The target is the pyocin activator protein PrtN from Morganellaceae: MNTVFLLMAEFETATIPLSDIAERYLGMKPATAEQKASLGLLPLPTFRCNDSQKSPRMVHVSDLATLIDTKRKESKDAMDYVSRKNRTKNKAVHQ

The starting antibody Fv, with its heavy chain (HC) and light chain (LC) each numbered sequentially, is: VH: QVQLQQSGPELVRPGVSVKISCKGSGYTFTDHFMHWVKQSHAESLEWIGVIDPEQGIVNYNQKFKDKATMTVDISSSTAYLELARLTSEDSAIYYCARDSNTYNALDYWGQGTLVTVSS VL: DIVMTQTPKFLLVSAGDKVTITCKASQSIFKELTWYQQKPGQSPKLLIYYTSNRHTGVPDRFTGSGYGTDFTFTISTVQAEDLAVYFCQQTDTAPFTFGGGTKVEIK

Folding the sequences together gives this model.
Amino acid sequence: MNTVFLLMAEFETATIPLSDIAERYLGMKPATAEQKASLGLLPLPTFRCNDSQKSPRMVHVSDLATLIDTKRKESKDAMDYVSRKNRTKNKAVHQ
Amino acid sequence: QVQLQQSGPELVRPGVSVKISCKGSGYTFTDHFMHWVKQSHAESLEWIGVIDPEQGIVNYNQKFKDKATMTVDISSSTAYLELARLTSEDSAIYYCARDSNTYNALDYWGQGTLVTVSS
Amino acid sequence: DIVMTQTPKFLLVSAGDKVTITCKASQSIFKELTWYQQKPGQSPKLLIYYTSNRHTGVPDRFTGSGYGTDFTFTISTVQAEDLAVYFCQQTDTAPFTFGGGTKVEIK
Repeated sequence: MNTVFLLMAEFETATIPLSDIAERYLGMKPATAEQKASLGLLPLPTFRCNDSQKSPRMVHVSDLATLIDTKRKESKDAMDYVSRKNRTKNKAVHQ
Repeated sequence: QVQLQQSGPELVRPGVSVKISCKGSGYTFTDHFMHWVKQSHAESLEWIGVIDPEQGIVNYNQKFKDKATMTVDISSSTAYLELARLTSEDSAIYYCARDSNTYNALDYWGQGTLVTVSS
Repeated sequence: DIVMTQTPKFLLVSAGDKVTITCKASQSIFKELTWYQQKPGQSPKLLIYYTSNRHTGVPDRFTGSGYGTDFTFTISTVQAEDLAVYFCQQTDTAPFTFGGGTKVEIK
């Protein structure tokens, strides 16, 4: 399943306000996400779509998808390592 | 009564490294990011970078990425700036400064640490 | 990197004069501009954040305004104790660059 497609189904837009993803996808309050965005401490890029005074920081849906896919791959790799270690341990016991 | 106390002045030869400390007191150390700022002369301030003391994650000004290393010790509420392979261009006053969590304004500054690099 | 161009570099004024300092950003920083004061022999002190908000304890003779790329800092009636170097800093996008400073001297 394509992560970008799933996110488009959720948000119905390619550019998503940072505040809308801060808690669910970044695990932080929107104010903290804004602070980290300006500091360059978020795990994905942010931008403003225009120069208006109230222009919010946004993320692109593809960058959010990349973050999700990267975290998913890291978790799968950790699970596969444990599974290989358990199979090696089981072989030693049967020998 | 928030206070940032920095280590004393350093007089060193070129090529060595120095490590500057900044002890925070009067607040919860992990609640505020710590910034480092270089002052080469009275009219020159340069942002070196920021460290999140809770997670230890950093962002460096690219100008300083091969010069500066920022770390923290949470147990002692102390931030550190290490400067490698010093040259005369590194002679400056170095400040730690606390992020206020209000538009990233720096509300408390250490007293500064003078680093002098001489041959 | 966002370049902050601060003018003038030096002012010699009399007590009671109005001081005006400007900062121009190389791209829009919206309202993410901070002003600091550094008196001789001291660390910088926060004066104004988010373009126009005075930090706690800062006298109301210090004001700031602007938006986008053009920002102004004003001391309405300068006093002898205001002898300092003043710096702007943008806080929109790291690295958080400073202006080149303005030295204010009182004659």

All structures and binding effects here are computational predictions, not laboratory measurements.

## Candidate 1

HC Asn101→Trp + LC Thr93→Ile replaces a CDR-H3 hydrogen bond partner of target Gln35 and a CDR-L3 residue that grazes target Ser38. Our calculations indicate that the pair strongly disfavors complex formation, so the starting design stays. No reliable pose emerges. Tryptophan may be too bulky for this polar site, but the two effects cannot be separated.

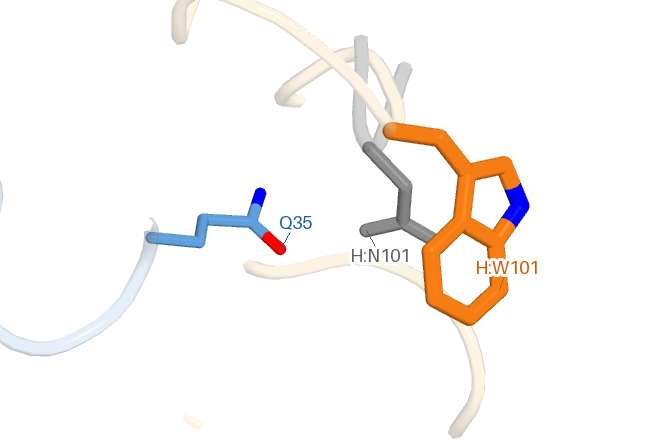
HC Asn101→Trp beside target Gln35, with the old side chain gray, the new one orange and the target blue. Dashes in these pictures mark polar contacts in a single prediction; the text goes by what most predictions agree on, which may be fewer bonds.

## Candidate 2

In HC Gln55→Tyr + HC Asn104→Leu, the original glutamine brushes target Lys36, while the asparagine hydrogen-bonds to target Gln35 and Ser38 and rests against Leu39. This binder is predicted to be far looser than the best design so far. Its placement is uncertain, but leucine cannot supply those hydrogen bonds, a plausible cost.

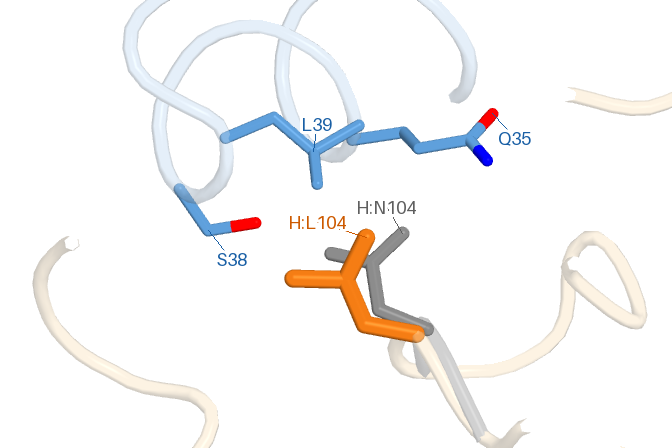
HC Asn104→Leu, laid onto the earlier pose, with target Gln35, Ser38 and Leu39.

## Candidate 3

HC Asp99→Thr + LC Phe30→Glu changes an aspartate hydrogen-bonded to target Gln35 and a ring lying against target Arg48, Asp51 and Ser52. The predicted verdict is an equivalent binder, which is not kept.

LC Glu30 forms a salt bridge with target Arg48, contacts Lys54 and bonds to the Ser55 backbone. However, LC Glu32 loses its own bridge to that arginine, and neither HC Thr99 nor HC Asn101 bonds to target Gln35. Gains and losses seem to cancel.

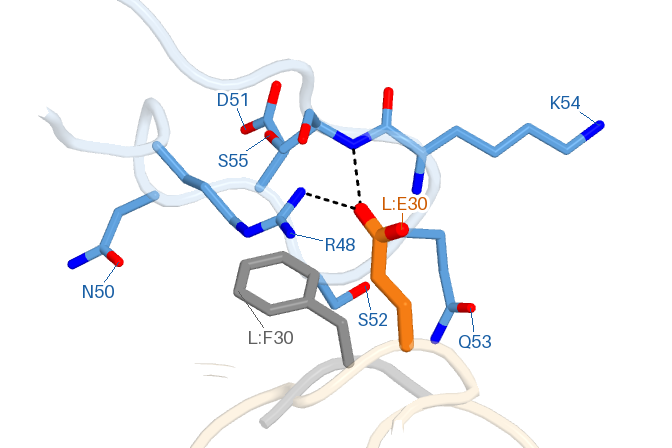
LC Phe30→Glu with target Arg48 and the loop from Asn50 to Ser55.

## Candidate 4

HC Asp52→Asn + HC Ile57→Leu alters CDR-H2, where the aspartate forms a salt bridge with target Lys36 and the isoleucine skims target Leu41. The predicted effect is weaker binding. HC Leu57 settles against target Leu41, but neutral HC Asn52 hardly reaches the lysine. The added packing probably cannot repay the lost charge pair.

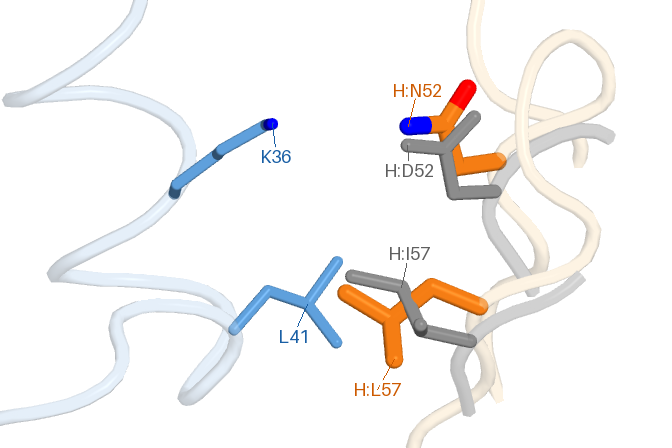
HC Asp52→Asn + HC Ile57→Leu with target Lys36 and Leu41.

## Candidate 5

HC Val58→Ile + HC Asn59→Leu replaces a valine at the edge of target Leu41 and an asparagine bonded to the target Leu39 backbone. Our calculations indicate that complex formation is heavily disfavored, and they give no dependable structure. A backbone polar group needs a polar partner, so losing the asparagine is the likelier cause.

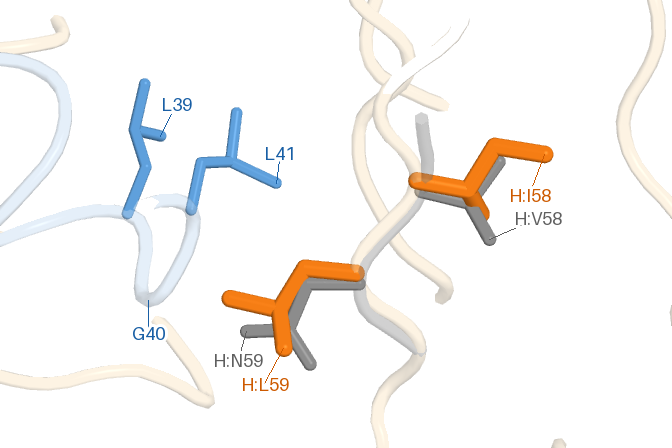
HC Val58→Ile + HC Asn59→Leu, laid onto the earlier pose, with target Leu39, Gly40 and Leu41.

## Candidate 6

HC Asn104→Lys + LC Thr93→Ile revisits the asparagine bonded to target Gln35 and Ser38 and the threonine grazing that serine. Binding is expected to be much looser than in the best design so far. The complex cannot be modelled with confidence. Although polar, lysine may be too long, or too costly to bury, to replace a compact amide.

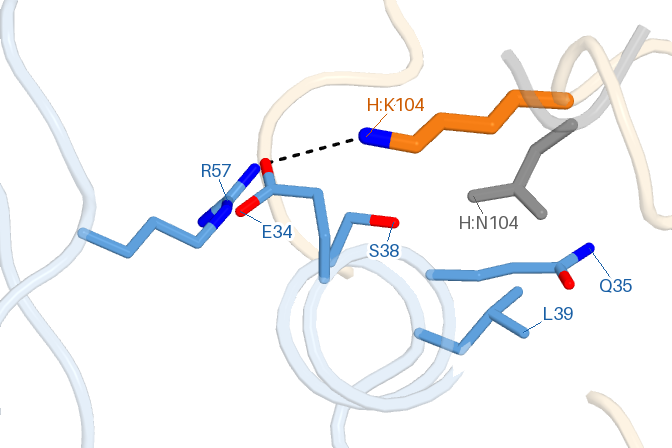
HC Asn104→Lys with target Glu34, Gln35, Ser38, Leu39 and Arg57.

## Candidate 7

HC Asp99→Ser + LC Phe30→Tyr again changes the aspartate bonded to target Gln35 and the ring against target Arg48, Asp51 and Ser52. The computed verdict is an improved binder, and both mutations carry forward.

LC Tyr30 still packs against target Arg48 and Asp51, and adds hydrogen bonds to Asp51 and the Asn50 backbone. HC Ser99 scarcely meets target Gln35, but the HC Ser100 backbone now bonds to it. Some contacts disappear, including the LC Glu32 salt bridge. The new ring hydroxyl, the rearranged CDR-H3 bonds or both could explain the gain.

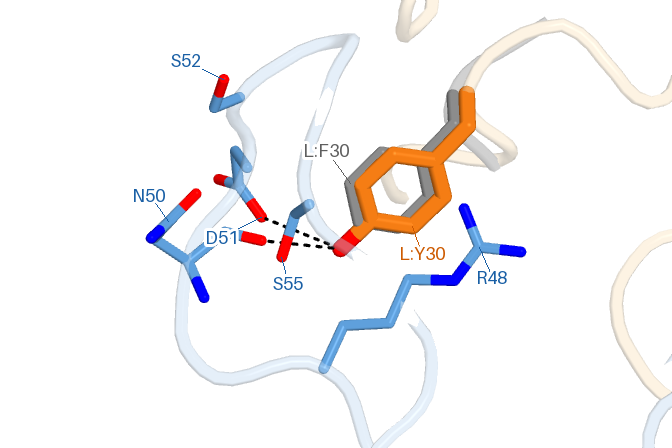
LC Phe30→Tyr with target Arg48, Asn50, Asp51, Ser52 and Ser55.

## Candidate 8

HC Asn59→Gly + LC Asp92→Tyr replaces the partner of the target Leu39 backbone and an aspartate that forms salt bridges with target Arg48 and Arg57. The predicted effect is far weaker binding, with no trustworthy pose. Glycine has no side chain to bond with and tyrosine has no negative charge, so either could be responsible.

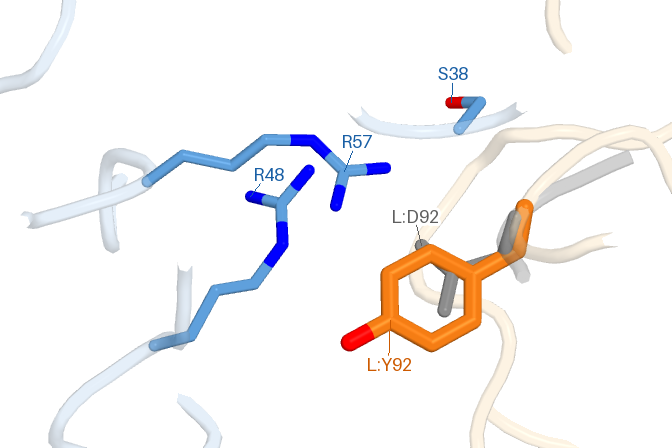
LC Asp92→Tyr with target Ser38, Arg48 and Arg57.

## Candidate 9

HC Asn104→Ile + LC Thr93→Val changes an asparagine that now bonds to target Gln35 and touches Leu39, plus the threonine near target Ser38. Our calculations indicate that this greatly disfavors the complex, leaving its geometry unresolved. Leucine, lysine and isoleucine at HC 104 all accompany large losses, suggesting a need for a small polar residue, although none is tested alone.

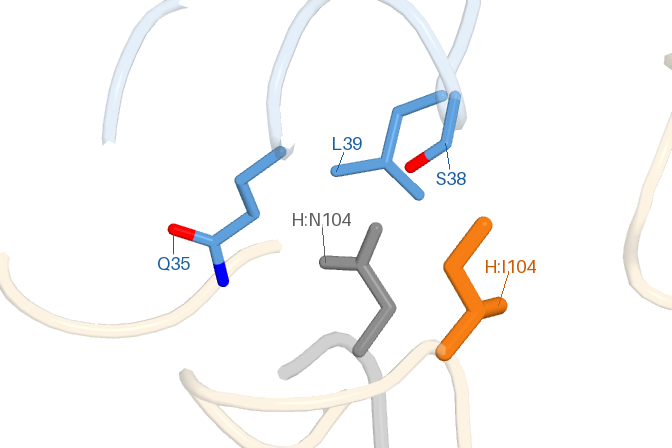
HC Asn104→Ile with target Gln35, Ser38 and Leu39.

## Candidate 10

HC Thr102→His + LC Lys31→Phe swaps a threonine that brushes target Gln35 and a lysine lying against target Gln53. Predicted binding is on par with the best design so far, which stays. HC His102 makes no lasting contact, and LC Phe31 takes over the lysine's packing, so that positive charge appears dispensable.

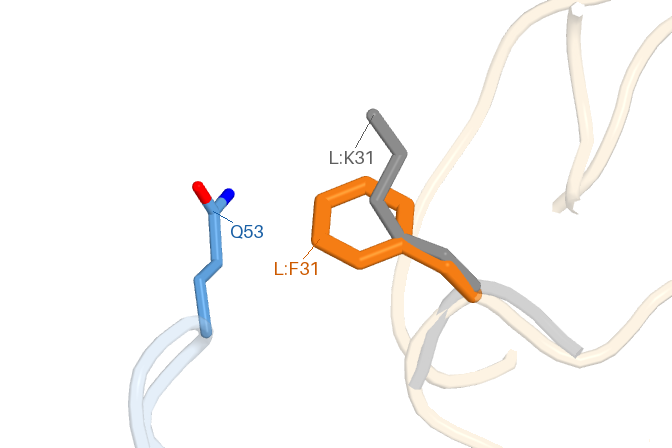
LC Lys31→Phe with target Gln53.

## Candidate 11

In LC Ala94→Gln + LC Phe96→Val, both original residues meet target Ser38 and Leu39, with the alanine bonding to the serine backbone to backbone. The modelled verdict is an equivalent binder, and it is not adopted. LC Gln94 keeps that bond, which needs no particular side chain. LC Val96 loses most of the ring's packing, but HC His35 now contacts target Leu39, perhaps compensating.

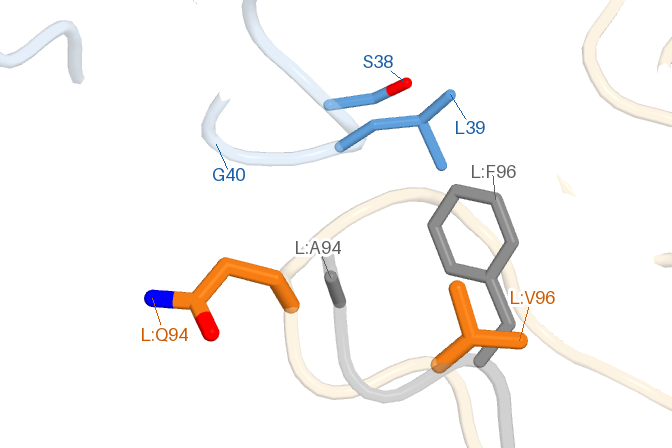
LC Ala94→Gln + LC Phe96→Val with target Ser38, Leu39 and Gly40.

## Candidate 12

HC Ile57→Gln + LC Thr93→Ile changes residues that only graze target Leu41 and Ser38, respectively. The predicted effect is stronger binding, and this becomes the best design so far.

HC Gln57 hydrogen-bonds to target Lys36 and the Leu41 backbone while packing against that leucine. LC Ile93 remains marginal, so the contacts point toward the glutamine without isolating it. Isoleucine's presence here also suggests that the HC mutations drive the losses in candidates 1 and 6.

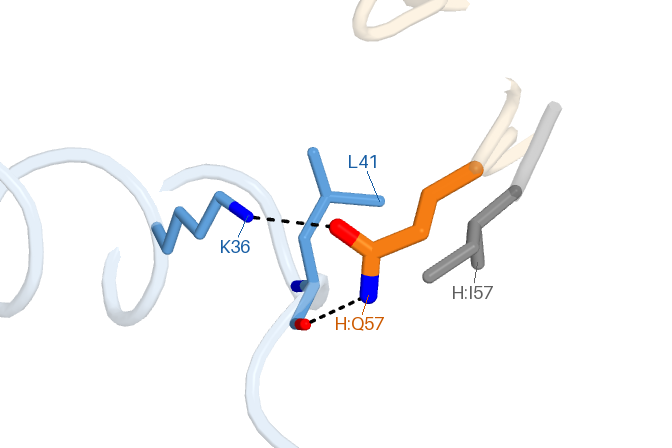
HC Ile57→Gln with target Lys36 and Leu41.

## Candidate 13

HC Ser99→Met + HC Ser100→Gly replaces one serine that hardly touches target Gln35 and another whose backbone bonds to it. Our calculations indicate that the pair favors complex formation, and both are kept.

HC Met99 packs against target Gln35 and Leu39, while HC Gly100 preserves the backbone bond. HC Asn104 shifts its bonding from target Gln35 to Ser38. Methionine plausibly fills space that aspartate, threonine and serine cannot reach, and glycine may help the loop adjust.

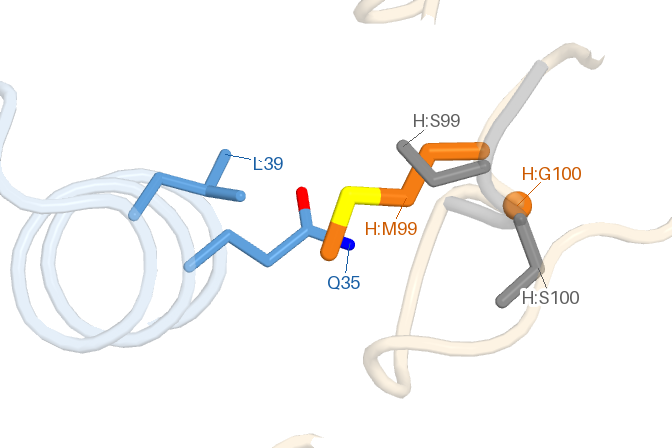
HC Ser99→Met + HC Ser100→Gly with target Gln35 and Leu39.

## Candidate 14

LC Asp92→Glu + LC Ile93→Tyr lengthens the acid paired with target Arg48 and Arg57 and enlarges its neighbor beside target Ser38. Binding is predicted to match the best design so far, so neither is retained. LC Glu92 keeps the salt bridges, suggesting that charge matters more than length. LC Tyr93 leans on the serine without evident benefit.

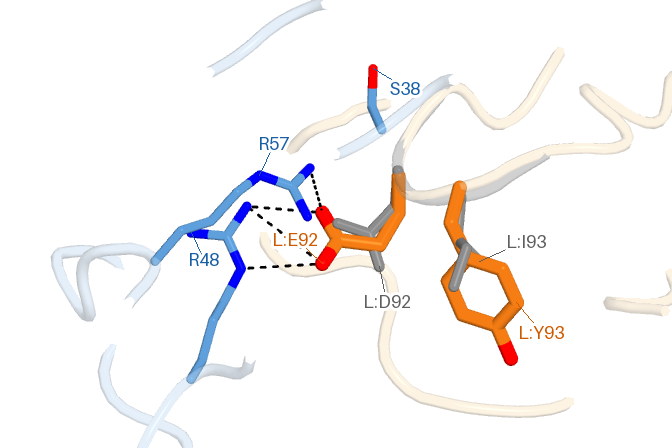
LC Asp92→Glu + LC Ile93→Tyr with target Ser38, Arg48 and Arg57.

## Candidate 15

HC Val58→Ala + LC Thr91→Ile alters residues in faint contact with target Leu41 and Ser38, respectively. The predicted verdict is a severely impaired binder. Both new residues remain peripheral. HC Gln57 loses its bond to target Lys36 and HC Met99 its packing against target Gln35, but other polar contacts form. The contacts do not readily explain so large a drop.

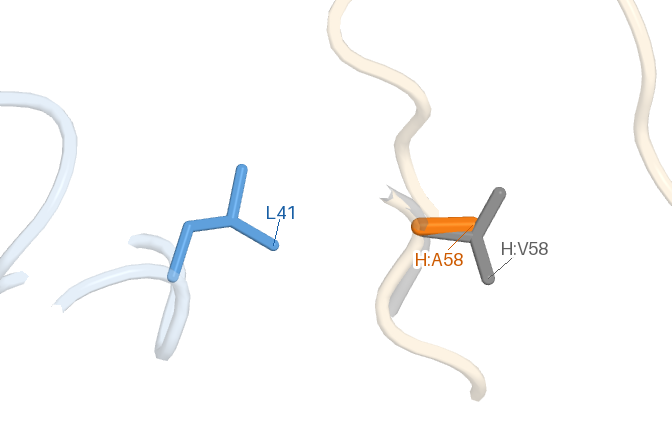
HC Val58→Ala with target Leu41.

## Candidate 16

HC Phe33→Leu + LC Lys31→Arg replaces a ring nestled among target Gln35, Lys36, Leu39 and Leu41, and the lysine against target Gln53. Predicted binding is neither stronger nor weaker, so the pair is set aside. HC Leu33 makes only glancing contact. HC His35 and HC Trp47 now pack against target Leu39, and LC Arg31 hydrogen-bonds to target Gln53, possibly offsetting the loss.

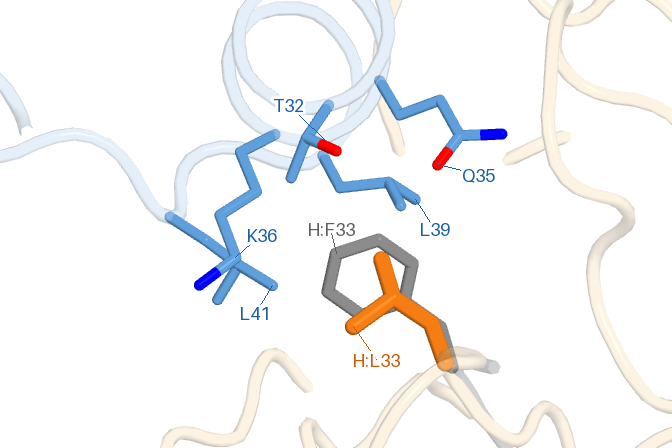
HC Phe33→Leu with target Thr32, Gln35, Lys36, Leu39 and Leu41.

## Candidate 17

HC Val50→Trp + HC Asp52→Gly changes a valine resting on target Leu39 and the aspartate paired with target Lys36. Our calculations indicate that the complex is sharply disfavored, with no convincing pose. Tryptophan may crowd the site, and glycine gives up the salt bridge also lost in candidate 4.

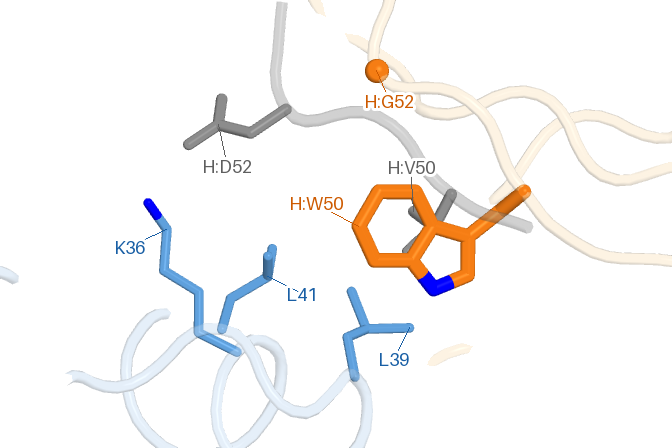
HC Val50→Trp + HC Asp52→Gly with target Lys36, Leu39 and Leu41.

## Candidate 18

LC Tyr30→Phe + LC Lys31→Arg changes the tyrosine that packs against target Arg48 and Asp51 and bonds to the Asn50 backbone, plus the lysine on target Gln53. Expected binding is level with the best design so far, which stays. LC Phe30 loses the hydrogen bond but keeps the packing and reaches target Ser55, while LC Arg31 packs much like lysine. The hydroxyl seems optional here, which cautions against crediting it alone for candidate 7.

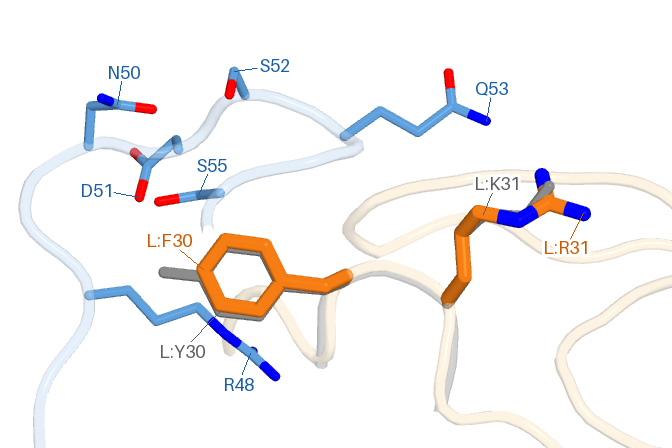
LC Tyr30→Phe + LC Lys31→Arg with target Arg48, Asn50, Asp51, Gln53 and Ser55.

## What the predictions favor

The best design overall is candidate 13: VH: QVQLQQSGPELVRPGVSVKISCKGSGYTFTDHFMHWVKQSHAESLEWIGVIDPEQGQVNYNQKFKDKATMTVDISSSTAYLELARLTSEDSAIYYCARMGNTYNALDYWGQGTLVTVSS VL: DIVMTQTPKFLLVSAGDKVTITCKASQSIYKELTWYQQKPGQSPKLLIYYTSNRHTGVPDRFTGSGYGTDFTFTISTVQAEDLAVYFCQQTDIAPFTFGGGTKVEIK

It carries HC Ile57→Gln + HC Asp99→Met + HC Ser100→Gly + LC Phe30→Tyr + LC Thr93→Ile. It is predicted to bind far better than the start, with moderate confidence in the modelled interface.

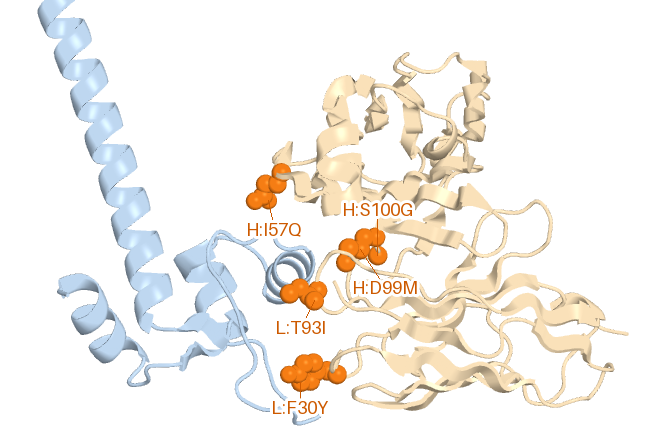
The final complex, with the target pale blue, the binder pale orange and the side chains that differ from the start as orange spheres.

Around the target's helical Gln35, Lys36, Ser38 and Leu39 and the adjoining Leu41, the predictions favor close packing alongside well-placed polar groups. That means an acid at HC 52, small amides at HC 59 and HC 104, a longer amide at HC 57, and flexible, hydrophobic methionine at HC 99 beside glycine. HC Phe33 and LC Phe96 add packing, although smaller hydrophobic residues appear tolerable.

For target Arg48 and Arg57, the predictions favor aspartate or glutamate at LC 92. The target loop between them suits an aromatic ring at LC 30, with glutamate also tolerated, and its backbone bonds to the untested framework residue LC Tyr67. LC 31 and LC 93 accept varied side chains.

The predictions argue against removing the acids at HC 52 and LC 92, replacing the asparagines at HC 59 and HC 104, placing tryptophan at HC 50 or HC 101, and assuming that peripheral HC Val58 and LC Thr91 are free to change. Because every candidate pairs two mutations, each of these preferences remains an inference.